Substitutions in a nanobody against a phosphopantetheine-binding protein

The target, a phosphopantetheine-binding protein from Mycobacteriales, is: MADRGGVPPPVFTPTRYRPPHTPTEHIIADTFAEVLGLDRVGLDDNFFTLGGDSLLATRATTRLQLALNTEIPIRTLFDTPTVTDLANHLH

The starting nanobody is: QVQLVETGGGLVQPGGSLRLSCTASGFTLRNKLVTWYRQAPGKQRELVAVISRKRDDTNYTDSVRGRFTISRDNTKNMVYLQMNSLKPEDTAVYYCNVAYTGSWGQGTQVTVSS

Predicted starting complex, target first:
């Protein structure tokens, strides 16, 4: 955040919880929740806004590659950081 | 030694029911994300159903939603797939998998034919 410009950071608006609807979304959401130490993660929640960092992202993508039996480069999580966006990217 | 074993497959007529079981030895299924996959001949393995590691929330692929039910019994260390209203399209080898292990069993054959 720019601290010299004086504009306060935006207030975080809580994302309304939207539960996963498909097995892929469910697996992603549950994996994000486990890695982040949260009870649940919804479809529109952003991994990095919820406290993810590069270490946690590596852990998440490693687990998701095993759970979904597919390659998930860490860049993919940075580019598609919500459950919905990642699920759509993986097809 | 860690093993997953699927049982309960068989030959059934369209409209029939089967219950598949997934048994784990060498580790507990409690607090594990557990999935059922299926693979028909000549096709890629596809996700069918999932049960979450906490609260046992469930999800299903659209083609089985309303017909299949995944459940867990932690006292028996088992996960089940109840399959109702079976269709010929459900014919496949069914596998259970515990997320993050990378381990697969031999599967159990389900054949739906008149």
């Amino acid at each position: 955040m720019a601290d010299r410009g004086g504009v306060p950071p935006p207030v975080f608006t809580p994302t309304r919880y939207r539960p996963p609807h498909t097995p892929t979304e469910h697996i992603i959401a549950d994996t994000f929740a486990e890695v982040l130490g949260l009870d649940r993660v919804g479809l529109d929640d952003n991994f990095f806004t919820l406290g993810g960092d590069s270490l946690l992202a590596t852990r998440a993508t490693t687990r998701l590659q095993l759970a979904l039996n597919t390659e998930i480069p860490i860049r993919t999580l940075f580019d598609t950081p919500t459950v919905t966006d990642l699920a759509n990217h993986l097809h | 030694q860690v093993q997953l074993v699927e049982t309960g497959g068989g030959l059934v007529q369209p409209g029939g029911s089967l219950r598949l079981s997934c048994t784990a030895s060498g580790f507990t299924l409690r607090n594990k994300l557990v999935t059922w996959y299926r693979q028909a001949p000549g096709k890629q393995r596809e996700l069918v159903a999932v049960i979450s590691r906490k609260r046992d929330d469930t999800n299903y692929t659209d083609s089985v939603r309303g017909r299949f039910t995944i459940s867990r019994d932690n006292t028996k260390n088992m996960v089940y797939l109840q399959m109702n209203s079976l269709k010929p399209e459900d014919t496949a080898v069914y596998y259970c998998n515990v997320a993050y292990t990378g381990s697969w069993g031999q599967g159990t054959q389900v054949t739906v034919s008149s």

Residues are numbered sequentially along each chain, without an antibody numbering scheme. The target site spans a helix bearing P23, H26, I27, D30, T31 and E34, the flanking loops around P20 and D39, and a second helical patch at R63, L66 and A67. All structures and effects described here come from computation, with no experimental measurement.

Mutant 1. N59K is predicted to bind far worse than the starting design. The binder's N59, in CDR2, hydrogen-bonds to the target's H26 and P20 backbone while nestling against H21, T22 and P23. The mutant has no reliable modelled pose, but a long, charged lysine plausibly cannot replace a compact amide here.

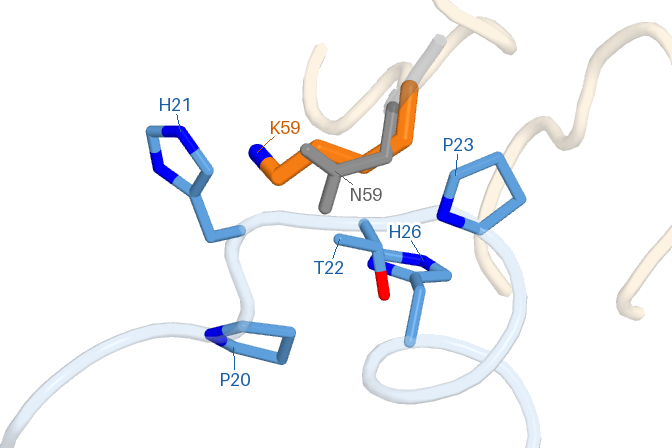
N59K beside target P20, H21, T22, P23 and H26, with the old side chain gray, the new one orange and target residues blue. Dashes in these pictures mark polar contacts in a single prediction; the description keeps to bonds found in a majority of the models.

Mutant 2. T35F with N59I is predicted to impair binding severely. Phenylalanine adds bulk where the binder's T35, in CDR1, touches target I27, and isoleucine cannot form the side-chain hydrogen bonds of N59. The pose is again uncertain, and either substitution could be responsible.

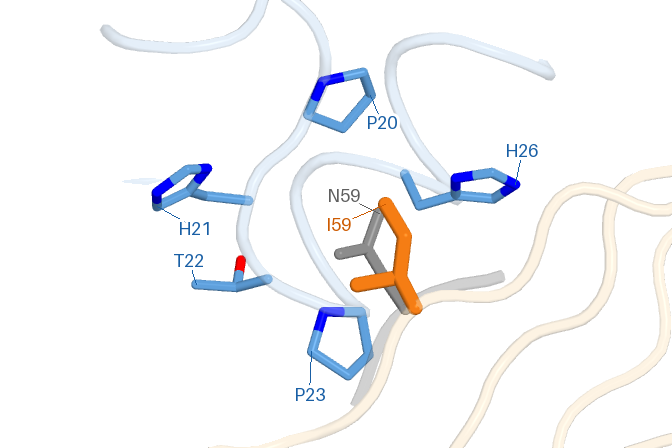
N59I with target P20, H21, T22, P23 and H26.

Mutant 3. R53T and R55F, both in CDR2, are together predicted to improve binding. Binder position 53 trades a salt bridge with target D30 for hydrogen bonds to it. Position 55 gives up its salt bridge and hydrogen bond to target D39 and lays a ring against D39 and R40. The binder's D57 now pairs with R40, releasing target H26. Their separate effects are unclear, and both substitutions enter the running best.

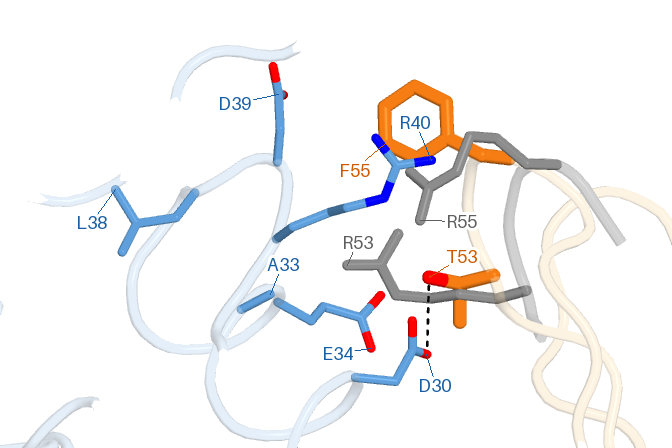
R53T and R55F with target D30, A33, E34, L38, D39 and R40.

Mutant 4. K54T with Y100W is predicted to bind much more weakly than the running best. The binder's K54 loses its hydrogen bond to the target's L38 backbone. In CDR3, W100 keeps tyrosine's contacts with target T31 and R63 but exchanges A67 for E34. A hydrogen bond to target D30 also passes from binder T53 to S52. The cost cannot be assigned to one substitution.

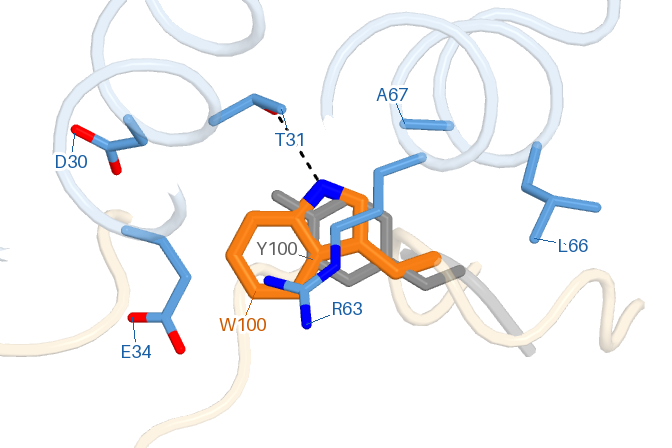
Y100W with target D30, T31, E34, R63, L66 and A67.

Mutant 5. L33F with Y100G is predicted to be very harmful. The binder's L33, in CDR1, rests on target I27 and D30, where a ring may be too large. Glycine removes the side chain that reaches target T31, R63 and A67. Without a trustworthy pose, both explanations remain tentative.

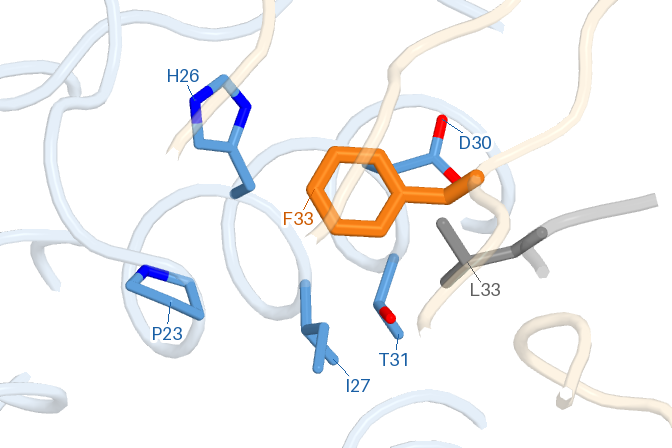
L33F with target P23, H26, I27, D30 and T31.

Mutant 6. T53R with T101L is predicted to stabilize the complex. The restored arginine forms a salt bridge with target D30, lies along A33 and E34, and hydrogen-bonds to the backbone of A33 and L38. This acidic helix end suits a long, positive side chain, which may outweigh the contacts lost by binder T35 (with target I27) and Y100 (with T31 and A67). Binder position 101 has no lasting target contact before or after, though an indirect contribution is possible. Both substitutions are carried forward.

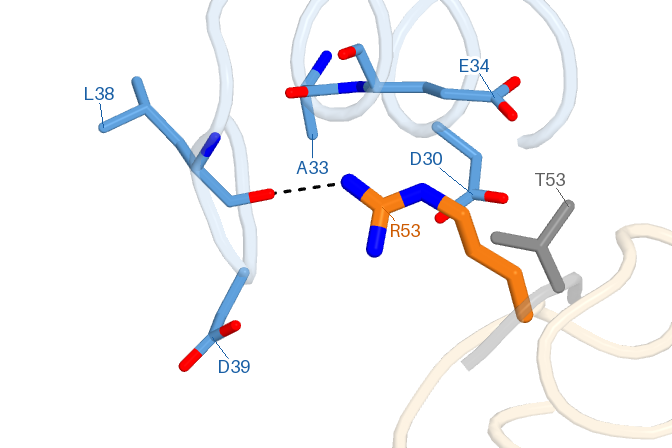
T53R with target D30, A33, E34, L38 and D39.

Mutant 7. F55R alone is predicted to bind worse than the running best. Arginine regains its salt bridge with target D39, but the ring's packing on D39 and R40 disappears, as does the bridge from binder D57 to R40. Phenylalanine probably suits this spot because it covers both residues without setting another positive charge beside R40.

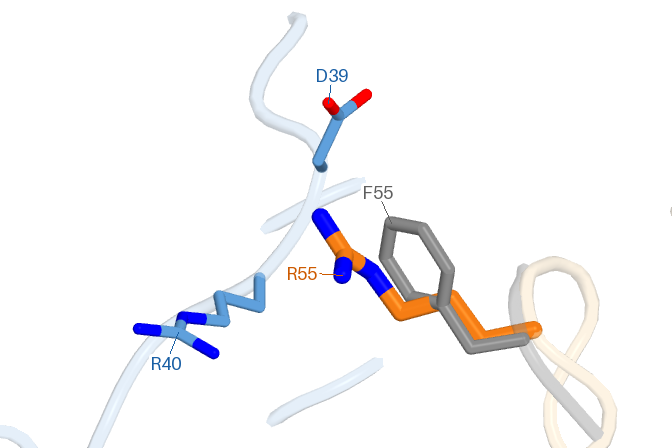
F55R with target D39 and R40.

Mutant 8. K54R with F55R is predicted to destabilize the complex greatly. The losses of mutant 7 recur, and the binder's R54 only grazes target D39, with which K54 forms a salt bridge in the running best. The steeper decline suggests that keeping the charge at position 54 is not enough.

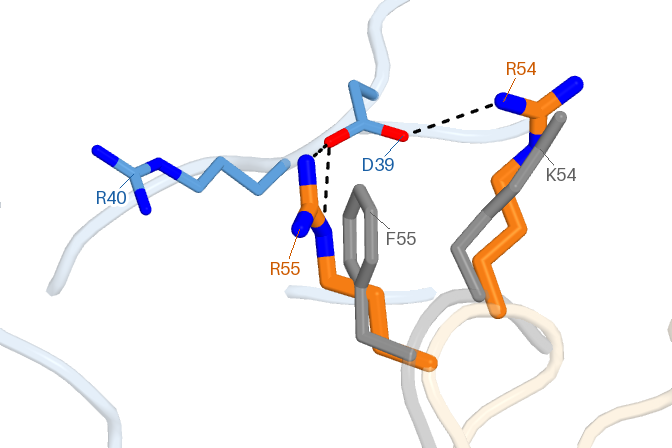
K54R and F55R with target D39 and R40.

Mutant 9. V50D is predicted to bind far more weakly. The binder's V50, in CDR2, sits against target P23 and H26, where burying a carboxylate would probably be costly. The modelled nanobody takes up a different pose, with D50 hydrogen-bonding to target Y17 and pairing with R40.

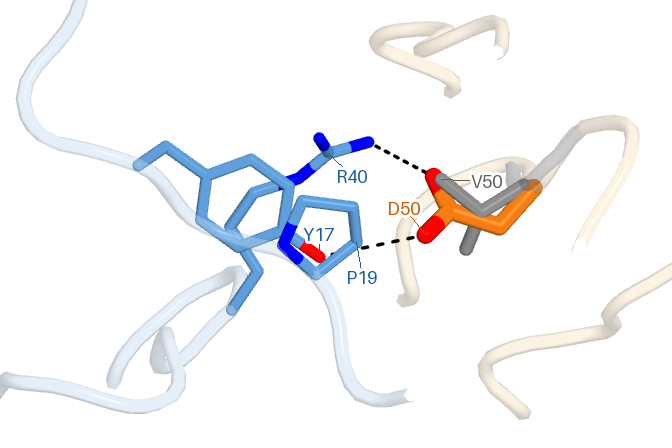
V50D with target Y17, P19 and R40, the old binder laid onto the new pose.

Mutant 10. For S52N, the prediction is much worse binding. Asparagine keeps the binder's contact with target H26 and adds one with D30, while binder K54 gains packing on target D39. These contacts do not explain the decline, although space at position 52 may be tight.

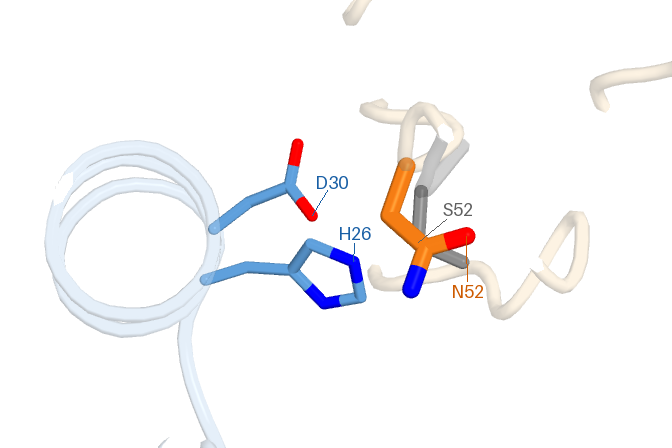
S52N with target H26 and D30.

Mutant 11. V50I with S52K is predicted to impair binding badly. Both substitutions enlarge binder side chains that lie against target H26, and lysine adds a charge. Crowding would agree with mutant 10, but no dependable pose emerges to show it.

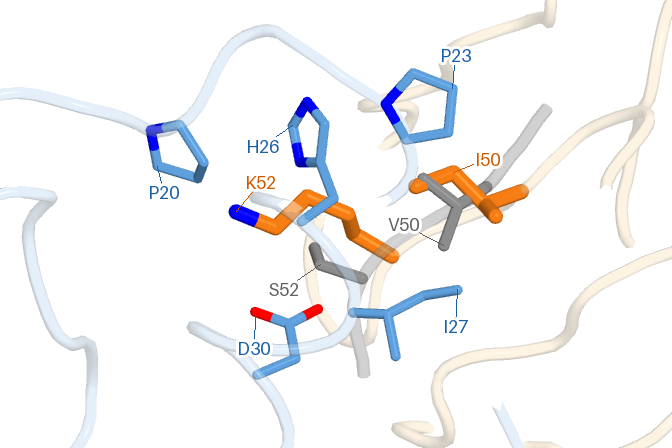
V50I and S52K with target P20, P23, H26, I27 and D30.

Mutant 12. V50I with R53G is predicted to be harmful. The binder's I50 extends valine's packing to target I27, while framework residue L47 loses I27 and T24. G53 merely brushes target D30, abandoning arginine's salt bridge and hydrogen bonds. New hydrogen bonds from binder S52 to target H26 and D30 apparently fail to compensate. Losing arginine is a plausible cause, though isoleucine may contribute.

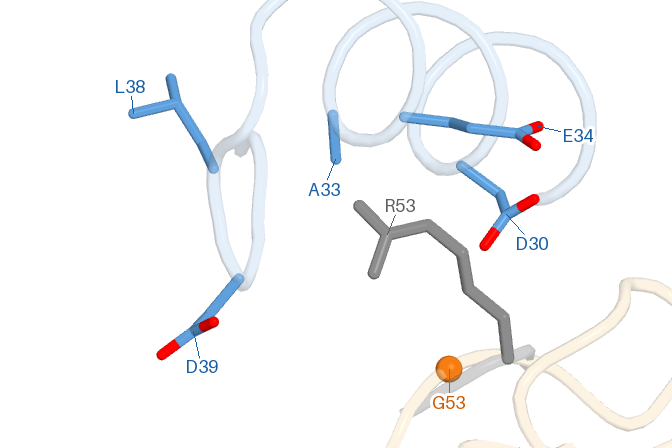
R53G with target D30, A33, E34, L38 and D39.

Mutant 13. N59H with Y100E is predicted to bind far worse. The binder's H59 preserves the hydrogen bonds to target P20 and H26, with slightly shifted packing. Binder Y100, which in the running best hydrogen-bonds to target E34 and leans on R63, becomes a negative charge close to E34. Repulsion is a likely factor, but histidine is not tested separately.

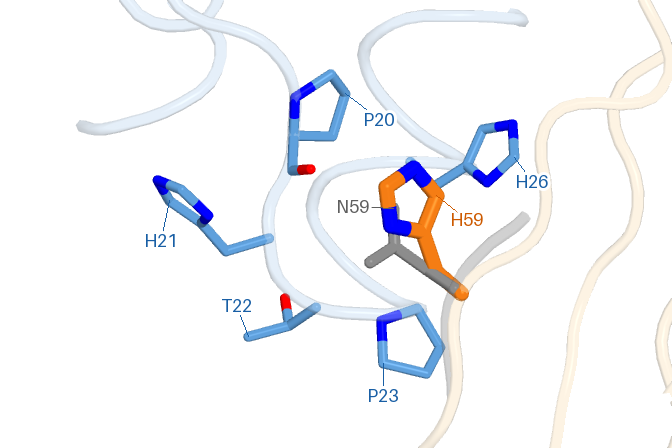
N59H with target P20, H21, T22, P23 and H26.

Mutant 14. R53T with T58M is predicted to destabilize the complex severely. The binder loses the arginine spanning target D30 to L38, and its T58, scarcely in contact with target H26, becomes bulkier. The pose is unresolved. Since T53 is compatible with a defined pose in mutant 3, methionine may share the responsibility.

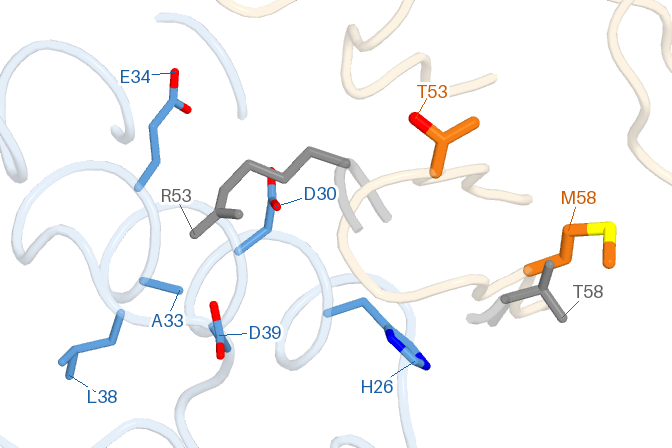
R53T and T58M with target H26, D30, A33, E34, L38 and D39.

Mutant 15. V34S, in CDR1, is predicted to bind more tightly. Neither valine nor serine keeps a contact with the target, yet binder Y100 recovers its hydrogen bond to target T31 and packs on T31 and L66. The effect appears indirect, perhaps through a shift in how CDR3 sits. S34 joins the running best.

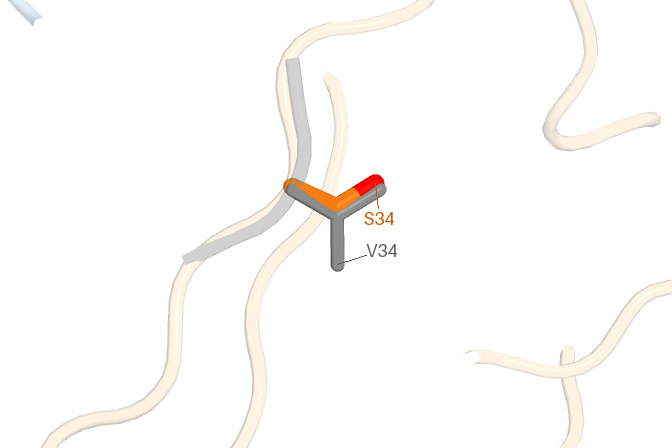
V34S, with no target residue near enough to be drawn.

Mutant 16. Y100T is predicted to bind worse. The binder's tyrosine hydrogen-bonds to target T31 and packs on T31, R63, L66 and A67, whereas threonine only skims R63 and L66. Binder T35 regains target I27, but the short side chain at position 100 seems unable to span the two helices.

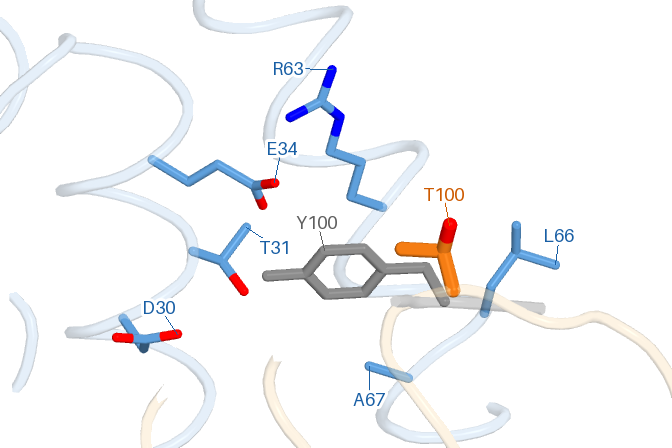
Y100T with target D30, T31, E34, R63, L66 and A67.

The best design overall is mutant 15, which differs from the start by V34S, R55F and T101L. It has a confidently modelled interface and is predicted to bind far better than the starting nanobody.

Its sequence is: QVQLVETGGGLVQPGGSLRLSCTASGFTLRNKLSTWYRQAPGKQRELVAVISRKFDDTNYTDSVRGRFTISRDNTKNMVYLQMNSLKPEDTAVYYCNVAYLGSWGQGTQVTVSS

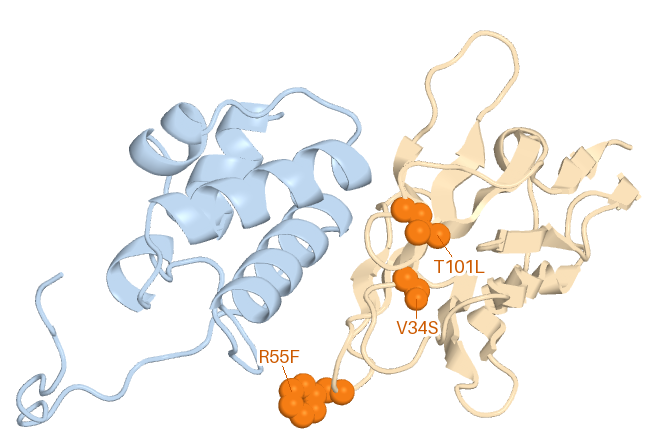
The final complex, with the target pale blue, the binder pale orange and the side chains that differ from the start as orange spheres.

Against this target, the predictions favor a nonpolar center, with binder L33, L47 and V50 covering target P23 and I27, and compact polar residues, S52 and N59, beside target H26. At the acidic edge they favor binder R53 reaching target D30 and the nearby backbone, K54 pairing with D39, and an aromatic F55 against D39 and R40, with binder D57 bridging to R40. Binder Y100 links target T31 to the R63–A67 patch, apparently helped by S34. The framework's Y37 and R65 hydrogen-bond to the target backbone at A67 and H21, though neither is varied.

The predictions disfavor an acid at binder position 50, a larger residue at 52, lysine at 59, arginine at 55 and a short side chain at 100. Evidence from paired substitutions also cautions against shortening R53, replacing K54 or placing a negative charge near target E34.